Nanobody variants against a bacterial four helix bundle protein

Target, a bacterial four helix bundle protein: MGDNSFKTFEDLQCWQACREVRLFIIDIVKSYPKEEKFSIVDNMKRAARSTTQNIAEGFGRFHYRENMQFCRISRGSLFELIDDLITSKDEGFISHENYQHGRDKISNALALLNGYISYLNRCIANNK

Starting nanobody, numbered sequentially along the chain: EVQLVESGGGLVQPGGSLTLSCAASGFTISDDIMAWYRQAPGKKRELVAYIFDDGDSDYMDSVKGRFTISRDNAKNSVYLQMNSLRAEDTAVYYCAKGTGLEFFVVSAKEDYWGQGTLVTVSS

This is the structural model for those sequences.
């Protein structure tokens, strides 16, 4: 086992990847039109924060099944952010470069989160 | 002592193919999640693909349909078949291991990583 034994949700690769997505989203929405403050900007901030918060909440749950369900909510928020980025590009709020950068970060987070969900699902199966 | 040794990198033209190999020693991969990561110059190391002990696998979106990860537990080895290579695939490719939760945890311990093999995709 690694000498720096796992301590908290902060050590999870999927949480760290979602944190990178959250930081990116919070930064880019600062340049959106003011009329979007209580519309797409608000929605994107909520979804971005949901990606990390649900991983942390699932980690705090006793049962693997509960943990997995919260991780699936986080995954849903990542897909919501994909749609928000597409909308942002279509309405001219972000450059193609920022759109692609956001998509790459979300793709990395999804790969890690899907792996973690698969791991949790295997833990549920092995409890039998 | 845990050791992972990558091989198979090289120079290839866009649209070409390479097969990367990862030979493990000091442990048996049969119970481990195995993965390939890559690091392009000036960028952070990123996940490319992973494979569970039972062969279930997944990939980052940019390589889906082009790359295939596989394992041969009898040879204690993991492979990455790379097809339809693009300039953006240029990187040092690293093999990594983890036992269950360890794979999903960031660790400073270097024995979870190989030394890497360079893949250059250029005209």
């Amino acid at each position: 086992m690694g000498d720096n034994s796992f301590k908290t949700f902060e050590d999870l690769q999927c949480w760290q990847a979602c944190r990178e997505v959250r930081l990116f989203i919070i930064d880019i929405v600062k340049s959106y039109p003011k009329e979007e403050k209580f519309s797409i900007v608000d929605n994107m901030k909520r979804a971005a924060r949901s990606t990390t918060q649900n991983i942390a909440e699932g980690f705090g749950r006793f049962h693997y099944r509960e943990n997995m369900q919260f991780c699936r909510i986080s995954r849903g928020s990542l897909f919501e952010l994909i749609d928000d980025l597409i909308t942002s590009k279509d309405e001219g709020f972000i450059s193609h470069e920022n759109y692609q950068h956001g998509r790459d970060k979300i793709s990395n987070a999804l790969a890690l989160l899907n792996g973690y969900i698969s791991y949790l699902n295997r833990c549920i199966a092995n409890n039998k | 002592e845990v050791q992972l040794v990558e091989s198979g990198g090289g120079l290839v033209q866009p649209g070409g193919s390479l097969t990367l190999s990862c030979a493990a020693s000091g442990f048996t991969i049969s119970d481990d999640i195995m993965a390939w990561y890559r690091q392009a110059p000036g960028k952070k190391r990123e996940l490319v693909a992973y494979i569970f002990d039972d062969g279930d696998s997944d990939y980052m979106d940019s390589v889906k349909g082009r790359f295939t990860i596989s394992r041969d537990n009898a040879k204690n080895s993991v492979y990455l078949q790379m097809n339809s290579l693009r300039a953006e695939d240029t990187a040092v490719y690293y093999c990594a291991k983890g036992t269950g939760l360890e794979f999903f945890v960031v660790s400073a311990k270097e024995d979870y990583w190989g030394q890497g093999t360079l893949v250059t995709v250029s005209s």

All structures here are predicted, and every binding outcome is computed from them rather than measured.

1. What does V105L in the binder's CDR3 do? It is predicted to improve binding greatly and becomes the running best. Val105 lies against target Phe6 and Asp11, whereas leucine meets Asp11 and Leu12, so the longer side chain may fill this spot better. Binder Leu101 also gains a backbone hydrogen bond to target Tyr119, while binder Tyr50 loses its bond to the target's Gly115 backbone.

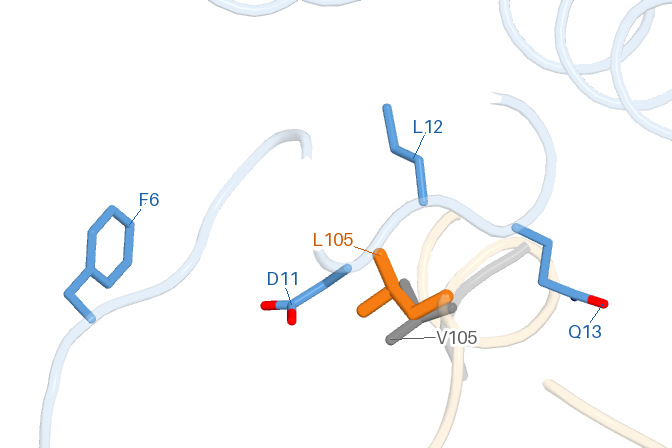
V105L, with the old side chain gray, the new one orange, and target Phe6, Asp11, Leu12 and Gln13 blue. In every panel, a dashed line is a polar contact in that particular model; only those that persist from model to model count as bonds in the text.

2. How does T99K in CDR3 fare? This mutation is expected to help and is carried forward. Neither threonine nor lysine keeps in touch with the target, so the contacts do not explain the gain.

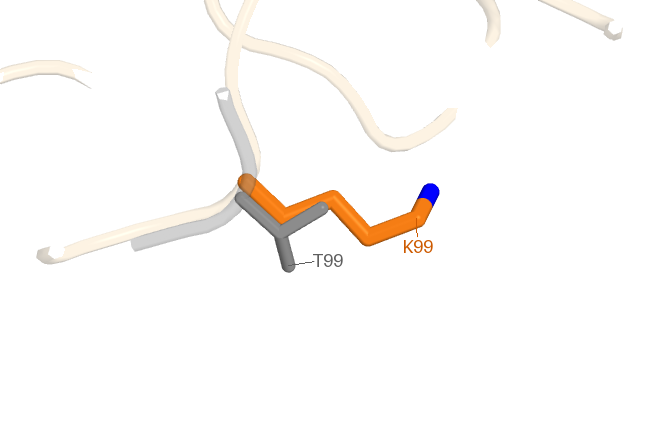
T99K, with no target residue close enough to draw.

3. What follows from Y50R in CDR2? The variant scores far below the running best. Tyr50 rests against target Gly115, but with arginine the binder cannot be placed reliably. A long, charged side chain may suit this uncharged patch of helix poorly.

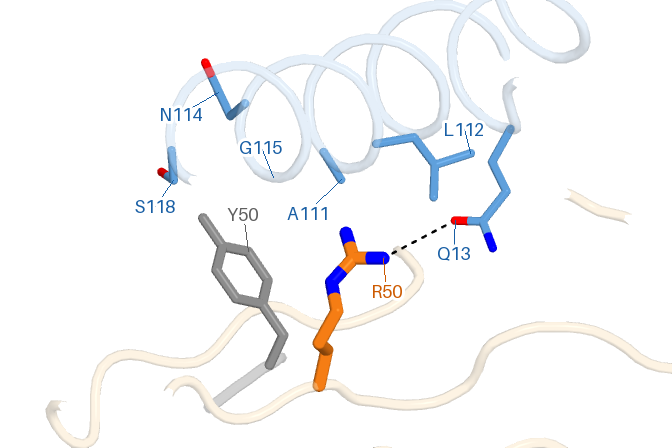
Y50R near target Ala111, Leu112, Asn114, Gly115 and Ser118.

4. Does D111I in CDR3 make a difference? The calculation strongly disfavors it. Neither residue holds a contact with the target, yet the binder shifts. Despite some new contacts, binder Tyr37 loses its hydrogen bond to target Gln13, and binder Lys43 and Lys44 lose their salt bridges to target Asp104 and Glu20. Aspartate may act indirectly, by supporting the loop's shape.

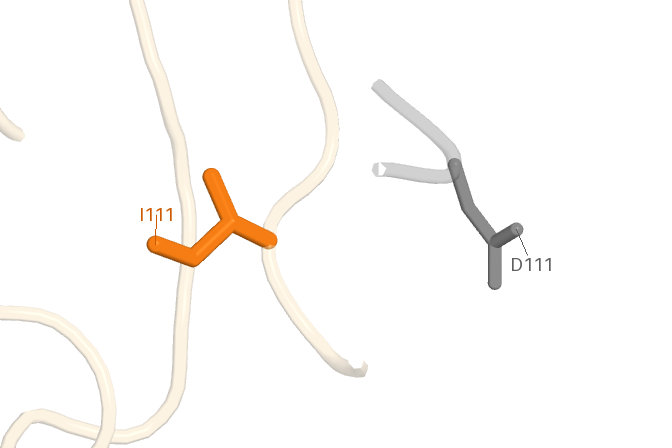
D111I, with the old binder laid onto the new pose and no target residue nearby.

5. What about I29D in CDR1, with L105V and V106G in CDR3? The modelled interaction gets weaker. Position 29 has no lasting contact either way. Val105 trades target Phe6 and Leu12 for Lys7, while Gly106 keeps the backbone hydrogen bond to target Asp11 but gives up packing against Gln13 and Gln16. Shrinking the CDR3 side chains is a plausible cause, consistent with variant 1.

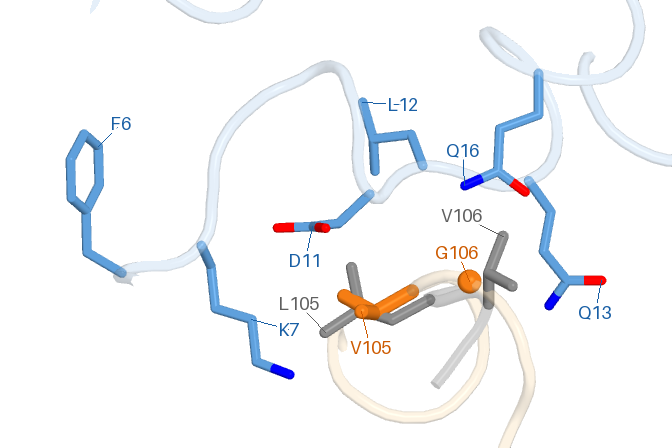
L105V and V106G beside target Phe6, Lys7, Asp11, Leu12, Gln13 and Gln16.

6. How does L101D in CDR3 compare? It is predicted to impair binding severely. Both side chains touch target Tyr119, but a carboxylate is costly to remove from water and probably makes a poorer partner for the ring than leucine does.

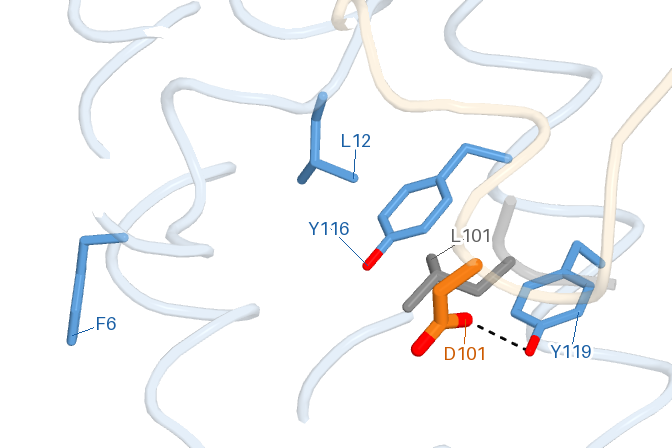
L101D among target Phe6, Leu12, Tyr116 and Tyr119.

7. What happens when Y50W in CDR2 joins F104G and S107T in CDR3? The combination is expected to hurt greatly, and no reliable binding arrangement emerges. Beforehand, binder Tyr50 touches target Gly115, binder Ser107 grazes target Asn4, and binder Phe104 nestles against target Gly115, Tyr116 and Tyr119. Removing that phenyl ring is a likely cause, though this variant does not isolate it.

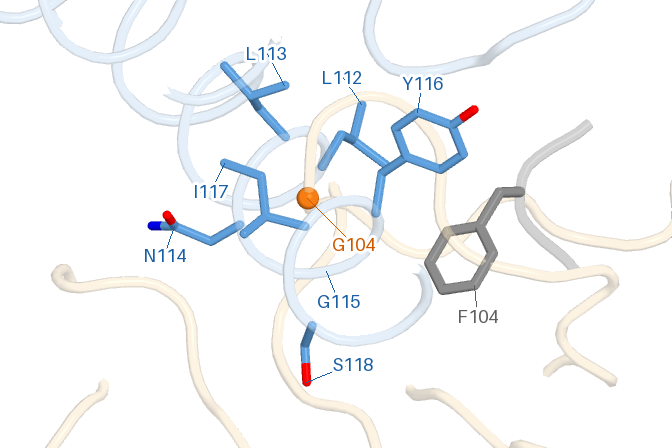
F104G laid onto the earlier pose, beside target residues Leu112 through Ser118.

8. What is the effect of D53S in CDR2? Predicted binding is about the same, and the running best keeps aspartate. Serine gives up the salt bridge to target Arg122, which seems dispensable, perhaps because binder Asp54 and Asp56 also pair with that arginine.

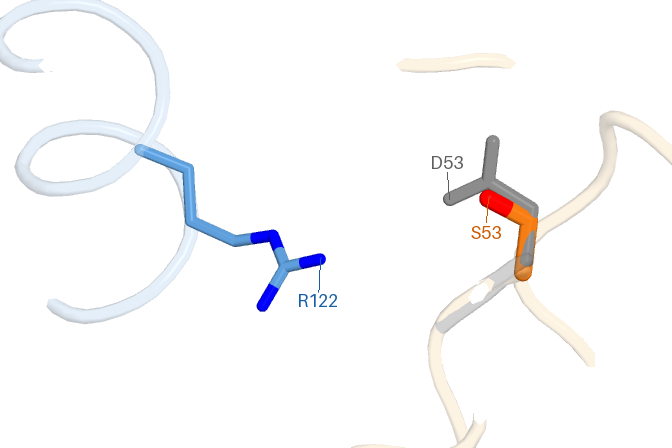
D53S beside target Arg122.

9. Where does F104Y in CDR3 rank? It scores far below the running best. Tyrosine retains the backbone bond to target Gln13 and the packing against Gly115, Tyr116 and Tyr119, and adds a hydrogen bond to the Gly115 backbone. These contacts do not explain the loss, though burying a hydroxyl may cost more than the new bond repays.

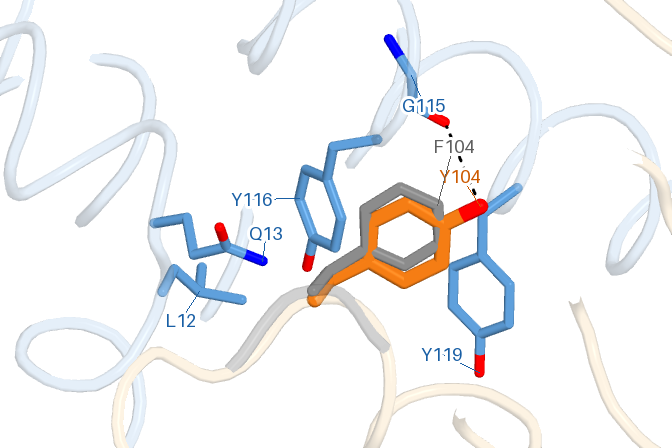
F104Y with target Leu12, Gln13, Gly115, Tyr116 and Tyr119.

10. What comes of Y50N and D54W in CDR2, plus K109L in CDR3? Together they are predicted to improve binding, and this variant becomes the running best. Asn50 only brushes target Gly115, and Leu109 lies against target Gln13 as lysine did. Trp54 replaces a salt bridge to target Arg122 with packing against Tyr119 and Arg122, both good partners for a broad aromatic ring. Binder Phe52, Asp53 and Asp56 let go of that arginine, while binder Asp58 gains a hydrogen bond to target Ser118 and binder Leu105 gains contacts with target Lys7 and Gln13. No single mutation can take the credit.

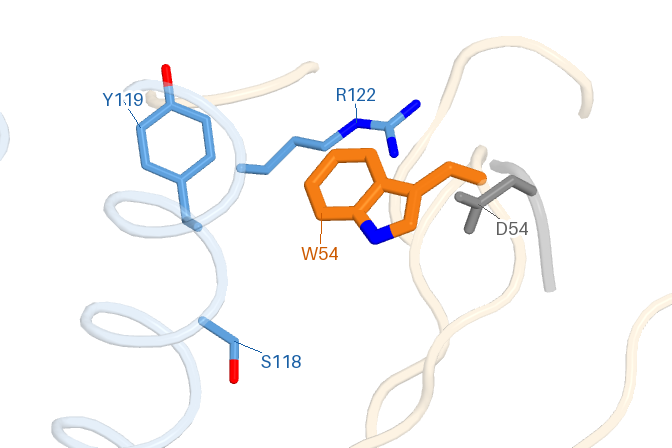
D54W beside target Ser118, Tyr119 and Arg122.

11. How does the design respond to D58M in CDR2? The modelled interaction weakens. Methionine exchanges the hydrogen bond to target Ser118 for packing against Asn114, suggesting that a polar partner for the serine is worth more here.

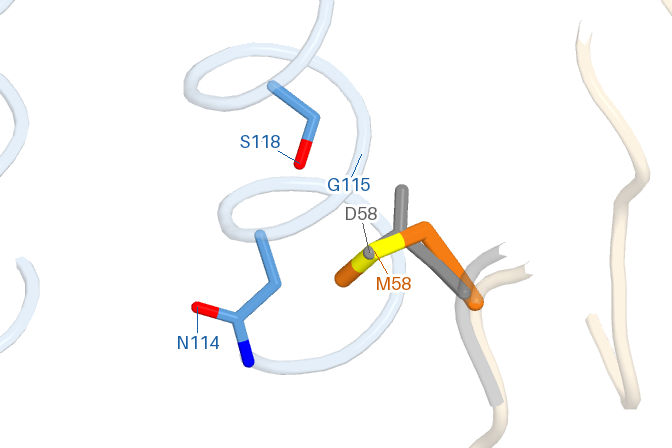
D58M near target Asn114, Gly115 and Ser118.

12. What if W54R in CDR2 comes with G100T and F104L in CDR3? This set is strongly disfavored by the calculation, which finds no dependable placement for the binder. Binder Trp54 and Phe104 both lean on target Tyr119 beforehand, and binder Gly100 skims it. Lost aromatic surface, crowding or repulsion from target Arg122 could each contribute.

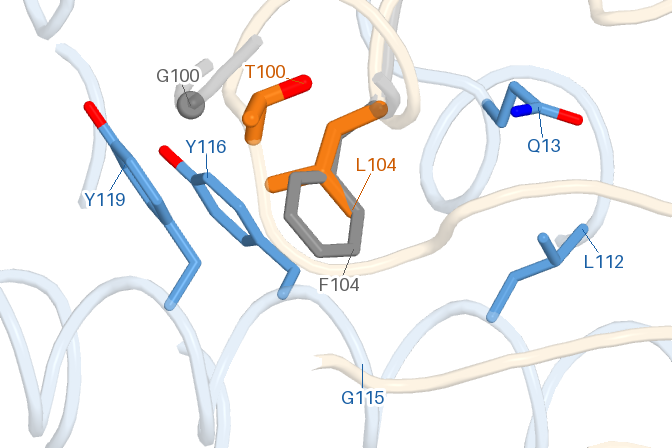
F104L and G100T with target Gln13, Leu112, Gly115, Tyr116 and Tyr119.

13. What does W54P in CDR2 do? It is expected to hurt. Proline loses the packing against target Tyr119 and Arg122, although binder Phe52, Asp53 and Asp56 regain their contacts with the arginine. The tryptophan ring appears to be worth more than those contacts, and proline may also constrain the loop.

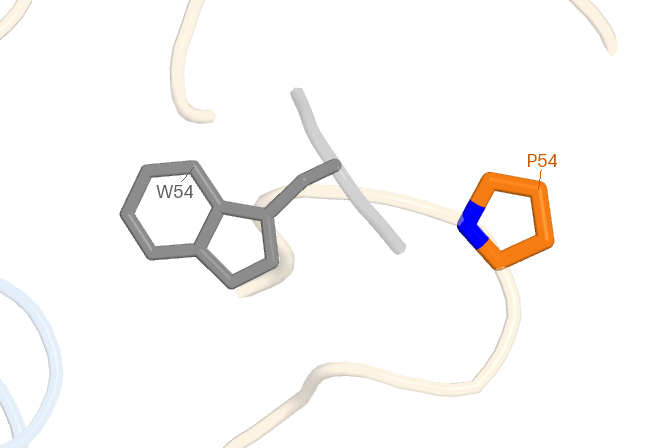
W54P, with the old binder laid onto the new pose and no target residue drawn.

14. How does F52R in CDR2 turn out? Modelled binding becomes much weaker. Phe52 sits against target Ser118 and Tyr119, whereas arginine leaves the binder's position uncertain. The mutation removes a ring and adds positive charge near target Arg122, and either may be responsible.

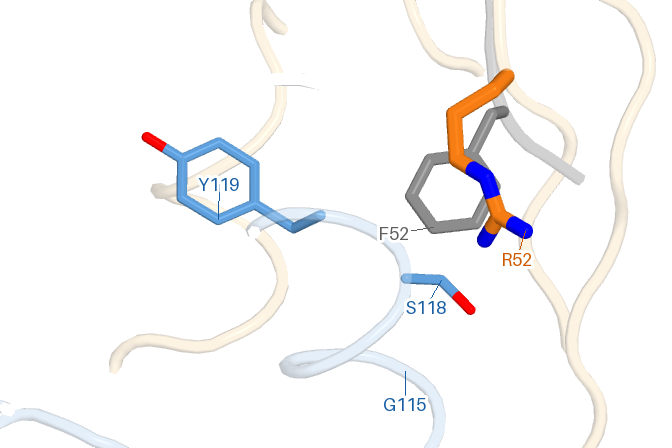
F52R near target Gly115, Ser118 and Tyr119.

15. Does L109V in CDR3 make a difference? It scores about level with the running best, so leucine stays. Valine still touches target Gln13, suggesting some tolerance for size here, although binder Leu105 loses contact with target Leu12.

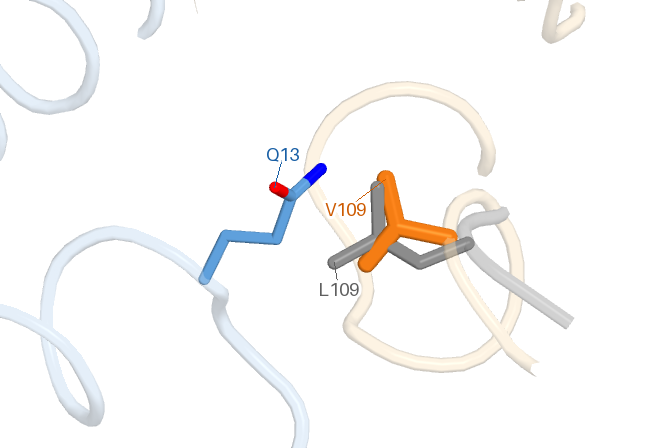
L109V beside target Gln13.

16. What follows from F104H in CDR3? The prediction is a large loss of binding, with no trustworthy structure for the complex. Histidine is smaller and more polar than phenylalanine, and probably suits the surface formed by target Gly115, Tyr116 and Tyr119 less well.

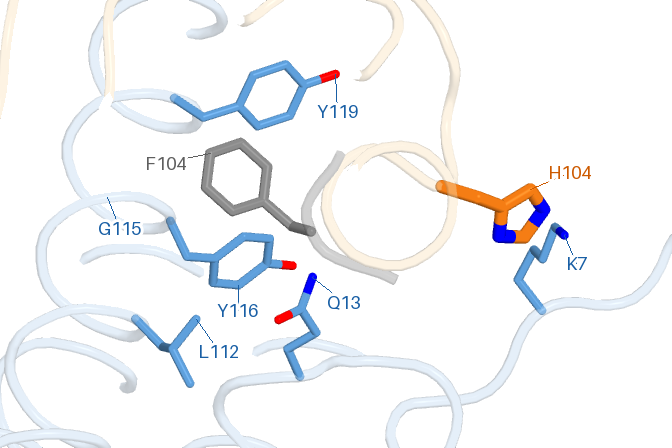
F104H laid onto the earlier pose, near target Gln13, Gly115, Tyr116 and Tyr119.

17. How do W54Y and D58L in CDR2 fare with V106L in CDR3? They score far below the running best. Tyr54 keeps target Arg122 and hydrogen-bonds to Ser118 but leaves Tyr119, as does binder Phe52. Leu58 loses aspartate's bond to target Ser118, and Leu106 no longer touches target Gln16. The salt bridge from binder Lys43 to target Asp104 also goes. New hydrogen bonds to target Asp11 apparently do not compensate, and the mutations' separate effects are unknown.

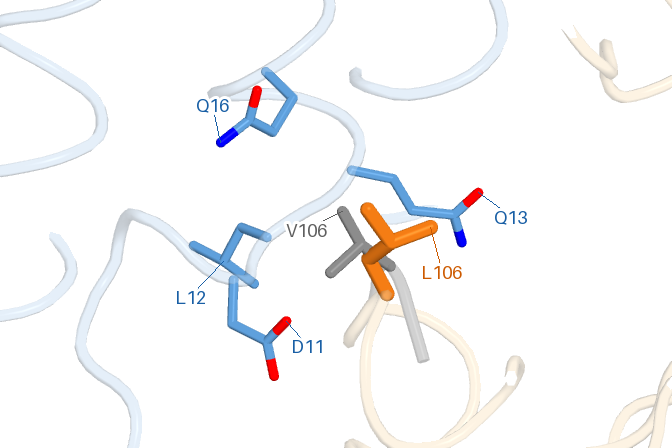
V106L beside target Asp11, Leu12, Gln13 and Gln16.

The overall best is variant 10, which carries Y50N, D54W, T99K, V105L and K109L. Its interface is modelled with confidence, and it is predicted to bind far better than the start.

Final sequence: EVQLVESGGGLVQPGGSLTLSCAASGFTISDDIMAWYRQAPGKKRELVANIFDWGDSDYMDSVKGRFTISRDNAKNSVYLQMNSLRAEDTAVYYCAKGKGLEFFLVSALEDYWGQGTLVTVSS

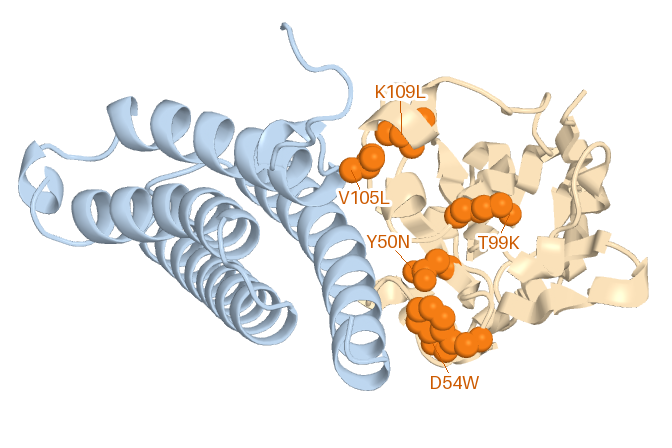
The final complex, with the target pale blue, the binder pale orange and side chains that differ from the start as orange spheres.

The predictions favor a CDR3 whose backbone, from Phe103 to Val106, hydrogen-bonds to target Asp11 and Gln13 while nonpolar side chains cover the nearby surface. They prefer phenylalanine at binder position 104, against target Gly115, Tyr116 and Tyr119, even over tyrosine or histidine. Leucine is favored over valine at binder position 105, and over aspartate at 101.

In CDR2, the calculation favors aromatic Phe52 and Trp54 around target Tyr119, and Asp58 as a hydrogen-bond partner for target Ser118. The best model also keeps framework contacts, from binder Tyr37, Lys43, Lys44 and Leu47 to target Gln13, Asp104, Glu20 and the Ala111–Leu112 patch, respectively. Binder Lys99 and Asp111 are preferred without any lasting contact, while positions 53 and 109 tolerate the modest changes tried. On the binder, the predictions argue against arginine at 50 or 52, proline at 54, methionine at 58, aspartate at 101, isoleucine at 111 and replacing Phe104.